Student: The target is a HicB family antitoxin from a type II toxin-antitoxin system of Chroococcaceae: MINLYTVIIKRNNNSYIALCLEAGIQASGSTQEEAIYHLKATLRELEQNSDFRNGMDSAPDWPQQIYEFLVVGRKFPTSEVFELRLIYLE

The starting minibinder is: MSRRRRRKLKKIKKIGKKYMKKMKRREEFEEGFDDKEERKAMKRHIRAMRQFMKALAPYVAKYPKDTEEFMRIMERFMEQYIRELKELKKKQ

Folding the sequences together gives this model.
């Protein structure tokens, strides 16, 4: 399995939150790199599960979860830095 | 919705269409990949970006200026994604 994932990172007050679009999972950290580190750790554990691997090809749509990630309270996140990142697991 | 907002929304939809066409063109590079897993990864990425664009639609109606800037970031990211995927193939 090629372990390449698309990640949206946003700043949330005192932390960063990273959302993996393919898997619909999140992780947080005090820096962008820490959030990515925690996300990678979670993804590594999930990849050991055959149900996760099989579900990746037929995963349900996540638009509501993505919408909720983008909206923090009633603020649009454009006043906060947000990035798209490509991550891979070796 | 005001006439001014409708006009902005229409412009944003054009930018979104341009992005989706560019994504489709990158999808054509799937045919150059012999590895089944590479093609699956690209398909998952395309699906993920489609879901992200669906989630972005409400913001397009409210915050069109910020959405334009974000779409430019996405275009740069997509180009980098394709380049990095090709580099992964060389390393294998």

Where do they meet?

Tutor: Binder helix 2 runs from the target's N-terminus across a patch including target L21, I66 and L70, passing the acidic D57 and D61. Helix 3 covers target F82, L84 and L86. All structures and outcomes here are computed predictions, untested by experiment.

Student: What verdict would you give the candidate with binder substitution A48L?

Tutor: Unfavourable; predicted binding goes down. A48, in helix 2, nestles against target L21 and E22. With leucine, the binder cannot be placed reliably, perhaps because the larger side chain has no room.

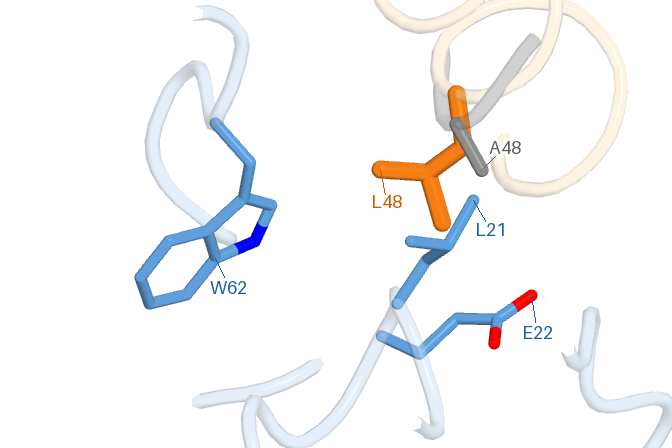
A48L beside target L21, E22 and W62, with the old side chain gray, the new one orange and target residues blue. Only one of the repeated predictions is pictured each time, with dashes for its possible hydrogen bonds; only those that persist from model to model count as bonds in the text.

Student: Is the Q51Y, Y59P candidate a weaker or stronger partner?

Tutor: Neither, by prediction. In helix 2, position 51 trades a hydrogen bond to target D61 for contact with P63. Y59 touches target Y67, V71, F76 and P77, while proline keeps only F76. New contacts elsewhere may compensate.

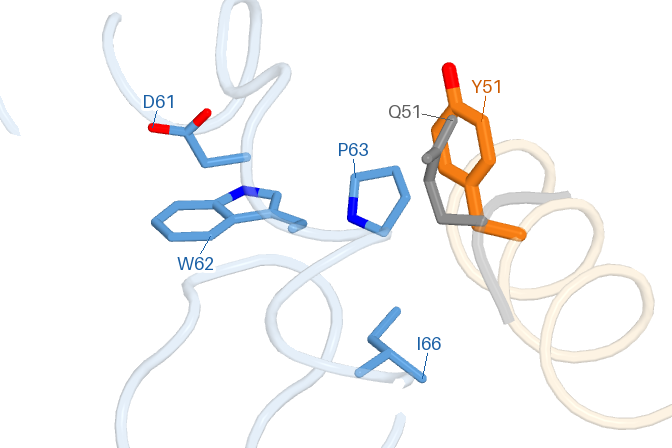
Q51Y with target D61, W62, P63 and I66.

Student: True or false: M49K with Y63F weakens binding.

Tutor: True, as modelled. M49 in helix 2 grazes target T6, L21 and L84, and loop residue Y63 rests on target F76. The candidate has no dependable binding position. A charge near those leucines could be costly, but the pair leaves the cause open.

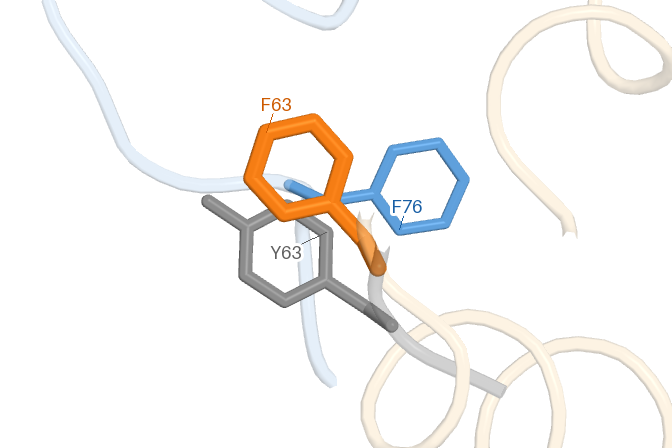
Y63F with target F76.

Student: Which binds more tightly, the R44K, R47K candidate or the working design?

Tutor: Neither; the predictions look equivalent. In helix 2, K44 keeps the salt bridge to target D57 but loses the contact with M56. The arginines' hydrogen bonds to the target backbone at I2 and A59 also go, apparently at little cost.

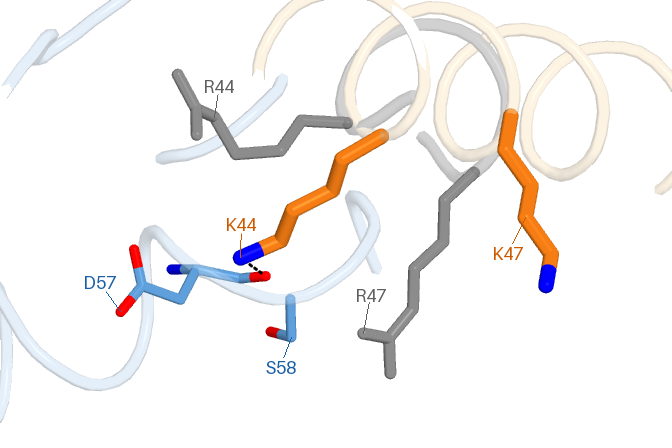
R44K and R47K near target D57 and S58, with the old binder laid onto the new pose.

Student: What is the verdict on R47Y with Y63E?

Tutor: Neutral; computed binding is flat. Y47 still touches target A59, without arginine's backbone hydrogen bond, and E63 lets go of target F76. The starting sequence remains the working design.

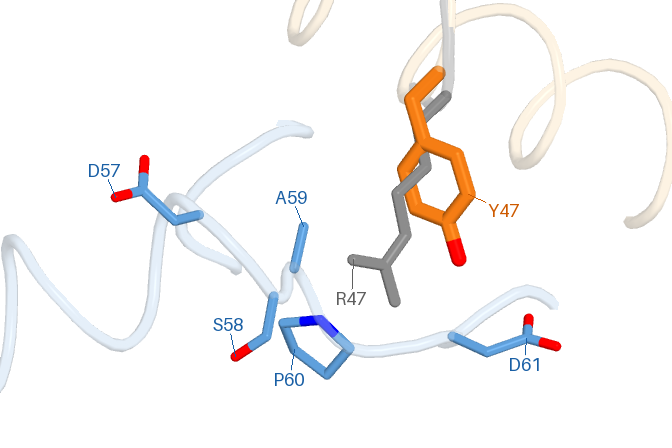
R47Y alongside target D57 through D61.

Student: Does L56M with M74F make a weaker or stronger partner?

Tutor: Much stronger, the predictions suggest, and both carry forward. In helix 2, L56 only brushes target L70, whereas flexible methionine reaches the ring of target F82. In helix 3, F74 touches target L84 less than methionine does. Binder Y59 also gains target F82 and a hydrogen bond to R74. A better fit around F82 may explain the gain, but neither substitution can be credited alone.

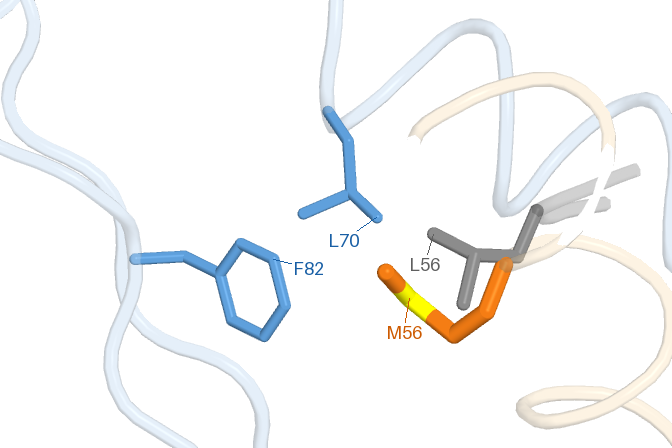
L56M with target L70 and F82.

Student: True or false: E37S weakens binding.

Tutor: False; predicted binding barely shifts. E37 in helix 2 lies against target M1, while the shorter serine just grazes I2. That edge contact seems dispensable, though the working design keeps E37.

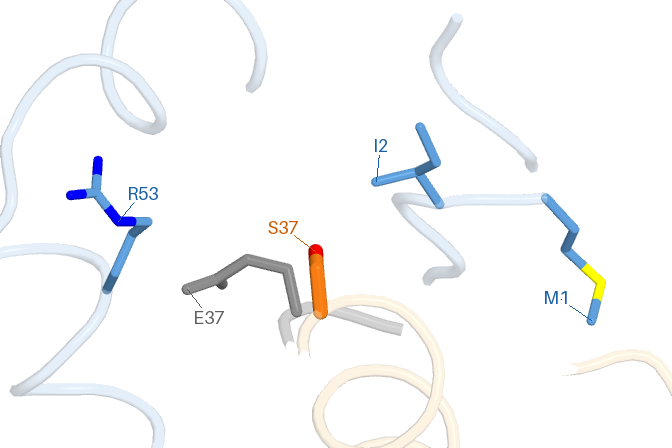
E37S with target M1, I2 and R53.

Student: Compare E37F plus F77V with the working design: which binds more tightly?

Tutor: The working design, by a wide predicted margin. F37 spreads over target M1, I2 and N3. However, F77 in helix 3 spans target strand residues L84, R85 and L86, and valine reaches only L84. Binder Y59 also loses target Y67 and R74. The missing ring is a plausible cause, though not isolated here.

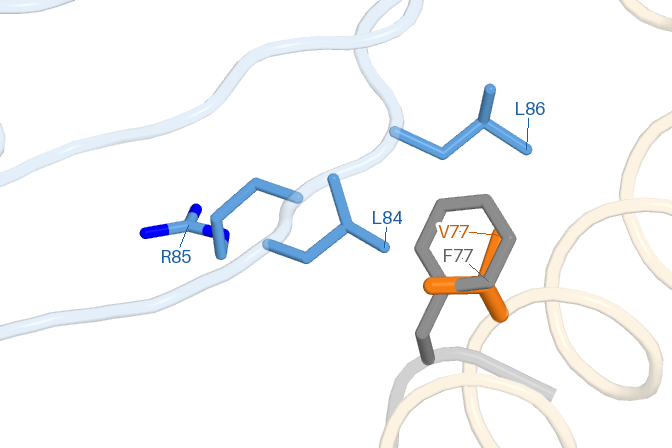
F77V with target L84, R85 and L86.

Student: What verdict does Y81A get?

Tutor: Favourable; predicted binding goes up, and it joins the working design. Both side chains touch target L86 from helix 3. Binder E69, Q80 and L85 gain contacts with target S79, R85 and L4 respectively, although helix 2 loses some. Removing bulk may let helix 3 settle against the target.

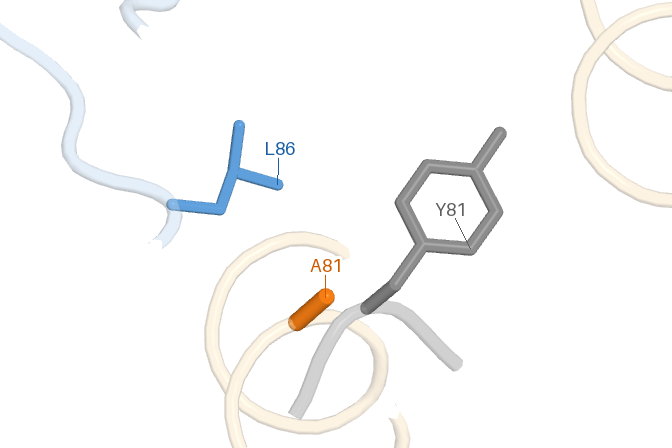
Y81A with target L86.

Student: Is the A55Q candidate a weaker or stronger partner?

Tutor: Apparently neither, as modelled. A55 in helix 2 sits against target I66 and Y67, while glutamine meets P63. Contacts with target A59 and D61 are lost and others form with I2, L4 and W62, perhaps an even exchange.

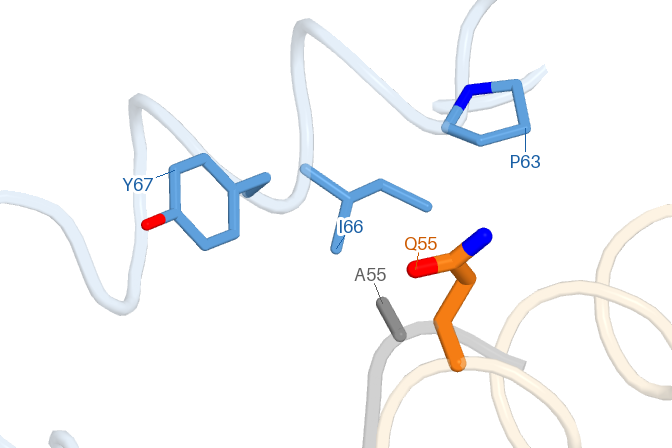
A55Q with target P63, I66 and Y67.

Student: True or false: A41G with F77L weakens binding.

Tutor: True; it is predicted to be far weaker. Position 41 in helix 2 hardly meets the target either way, though glycine can destabilize a helix. L77 shifts toward target I8, F82 and E83, keeping L84 but leaving R85 and L86. Either substitution could contribute.

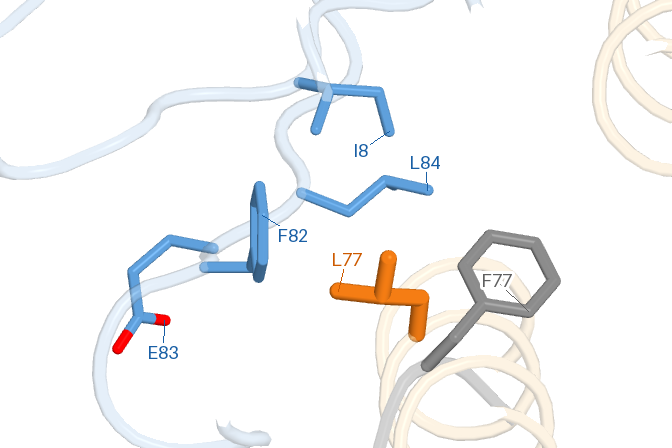
F77L near target I8, F82, E83 and L84, with the old binder laid onto the new pose.

Student: Which binds more tightly, I73A or the working design?

Tutor: Neither; they are computed to be about equal. I73 in helix 3 leans on target F82, which alanine only skims. Binder M56 regains contact with that ring, possibly compensating. I73 stays.

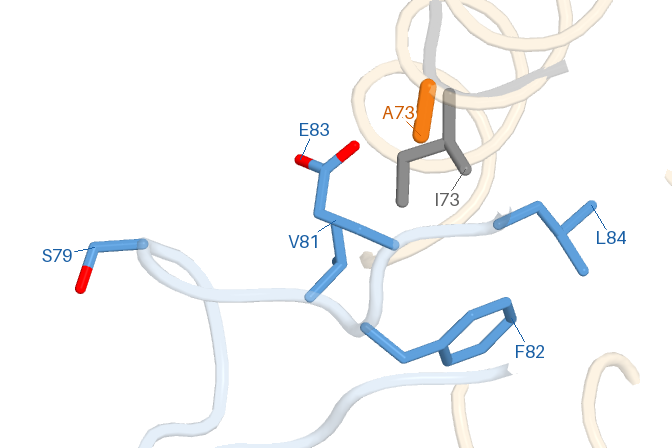
I73A with target S79 and V81 through L84.

Student: What is your verdict on R47I with F74Y?

Tutor: Very unfavourable; predicted binding falls sharply. R47 now hydrogen-bonds to the target backbone at M56 and A59 and forms a salt bridge with D61; isoleucine's side chain can do neither. Y74 loses phenylalanine's contact with target L84. Since earlier candidates tolerate losing R47, a hydroxyl in a nonpolar spot is suspect, but those candidates have a different background.

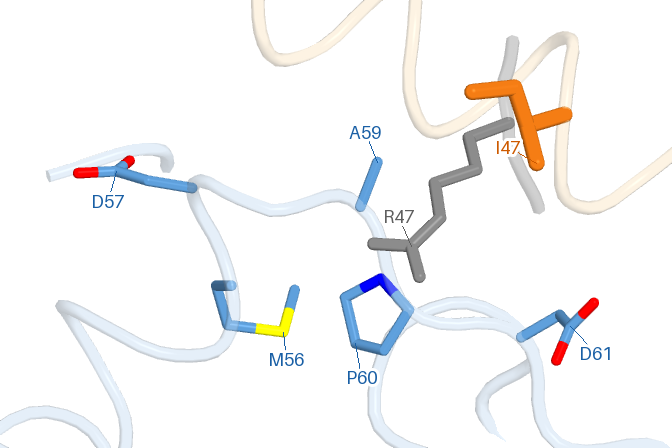
R47I with target M56, D57, A59, P60 and D61.

Student: Does F77M make a weaker or stronger partner?

Tutor: Far weaker, by prediction. Like leucine, methionine moves toward target F82 and E83, holding L84 but abandoning R85 and L86. This candidate isolates position 77, suggesting that a broad, flat ring suits this strand and hydrophobicity alone is insufficient.

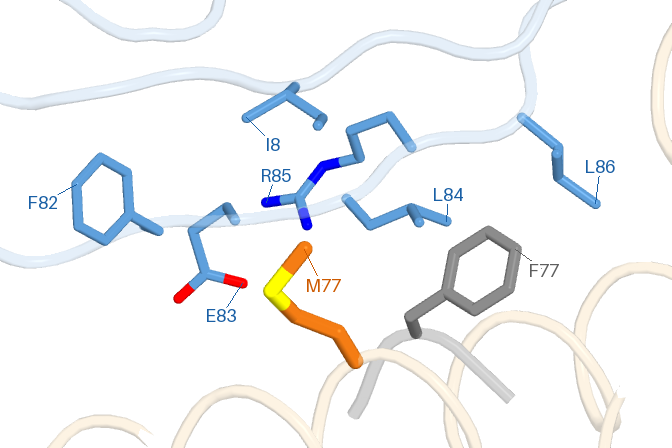
F77M with target I8 and F82 through L86.

Student: True or false: Y63F alone weakens binding.

Tutor: False; modelled binding hardly moves, and Y63 stays. The loop's ring still meets target R74 and adds V71, so the hydroxyl seems unnecessary. That points to M49K in the earlier pair, although the working design has since changed.

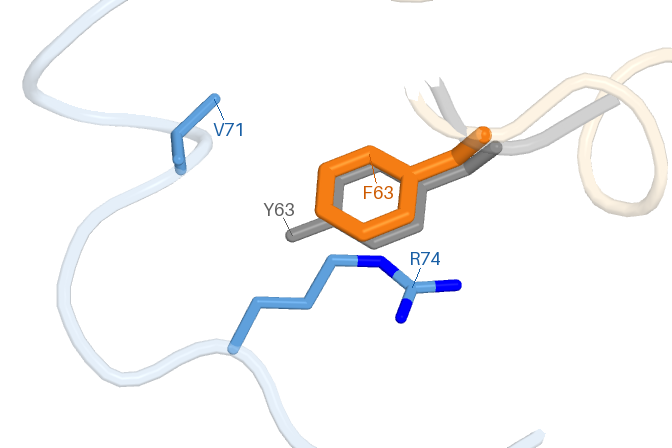
Y63F with target V71 and R74.

Student: Compare Q51L plus D66E with the working design: which binds more tightly?

Tutor: The working design is expected to. L51 still touches target D61 but cannot make glutamine's hydrogen bond to the W62 backbone. In helix 3, position 66 swaps a salt bridge with target R74 for contact with F76. Either lost polar link could matter.

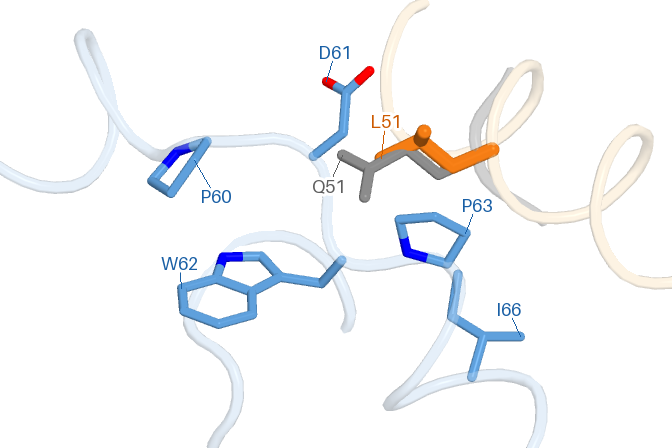
Q51L with target P60 through P63 and I66.

Student: What verdict would you give E84L with L88I?

Tutor: Favourable; predicted binding rises, and both are kept. In helix 3, binder E84 touches only target Y88, whereas leucine also reaches L86 and I87. Position 88 retains target I2 and Y88. Extra nonpolar contact along the strand is a likely reason, though neither substitution is tried alone.

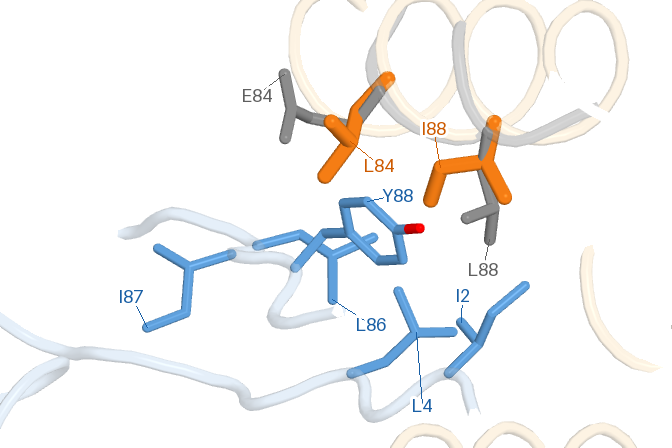
E84L and L88I with target I2, L4, L86, I87 and Y88.

Student: Is the E38K, F77Y candidate a weaker or stronger partner?

Tutor: Weaker, it appears from the prediction. K38 in helix 2 still touches target I2, and Y77 still spans target L84, R85 and L86. The contacts do not explain the drop; the reversed charge or the added hydroxyl might.

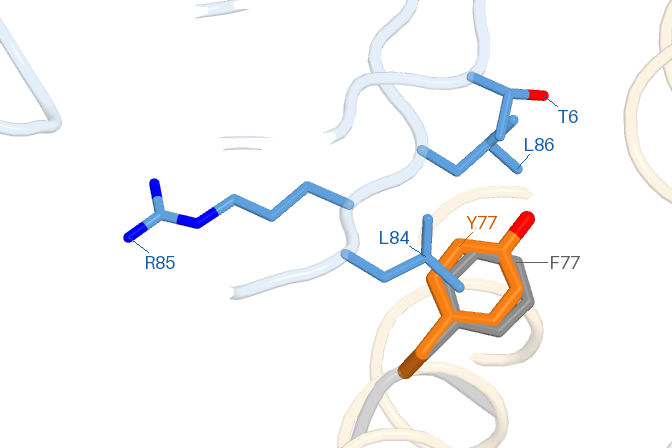
F77Y with target T6, L84, R85 and L86.

Student: Which design comes out best overall?

Tutor: The one carrying L56M, M74F, Y81A, E84L and L88I, predicted to bind far better than the start: MSRRRRRKLKKIKKIGKKYMKKMKRREEFEEGFDDKEERKAMKRHIRAMRQFMKAMAPYVAKYPKDTEEFMRIFERFMEQAIRLLKEIKKKQ

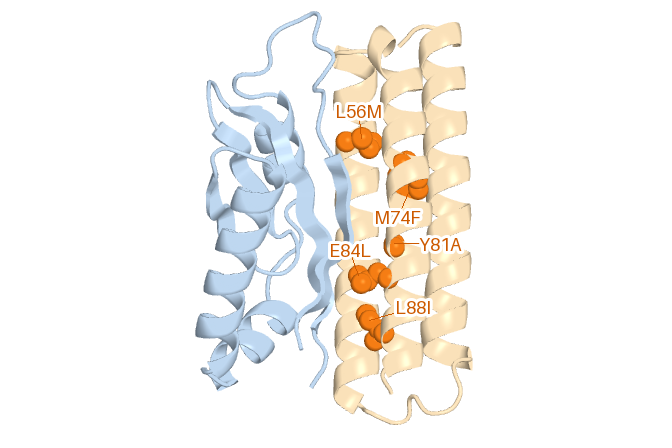
The final complex, with the target pale blue, the binder pale orange and side chains that differ from the start as orange spheres.

Student: So what does this target want from a binder?

Tutor: The predictions favor a largely nonpolar helix 3 along target F82 to Y88: phenylalanine at binder 77, a small alanine at 81, and leucine at 84 paired with isoleucine at 88. They also favor methionine at 56 together with phenylalanine at 74. On helix 2, binder F52 and Y59 cover hydrophobic surface, and position 48 seems best kept small. Around that core, binder R44, R47, Q51 and D66 make polar links to target D57, D61, W62 and R74 respectively, though some of these positions tolerate change.

The predictions argue against leucine at 48 and against replacing F77, since every candidate doing so fares worse. More tentatively, because the evidence comes from pairs, they discourage a charge at 49, a hydroxyl at 74, and losing the polar links at 51 and 66 together.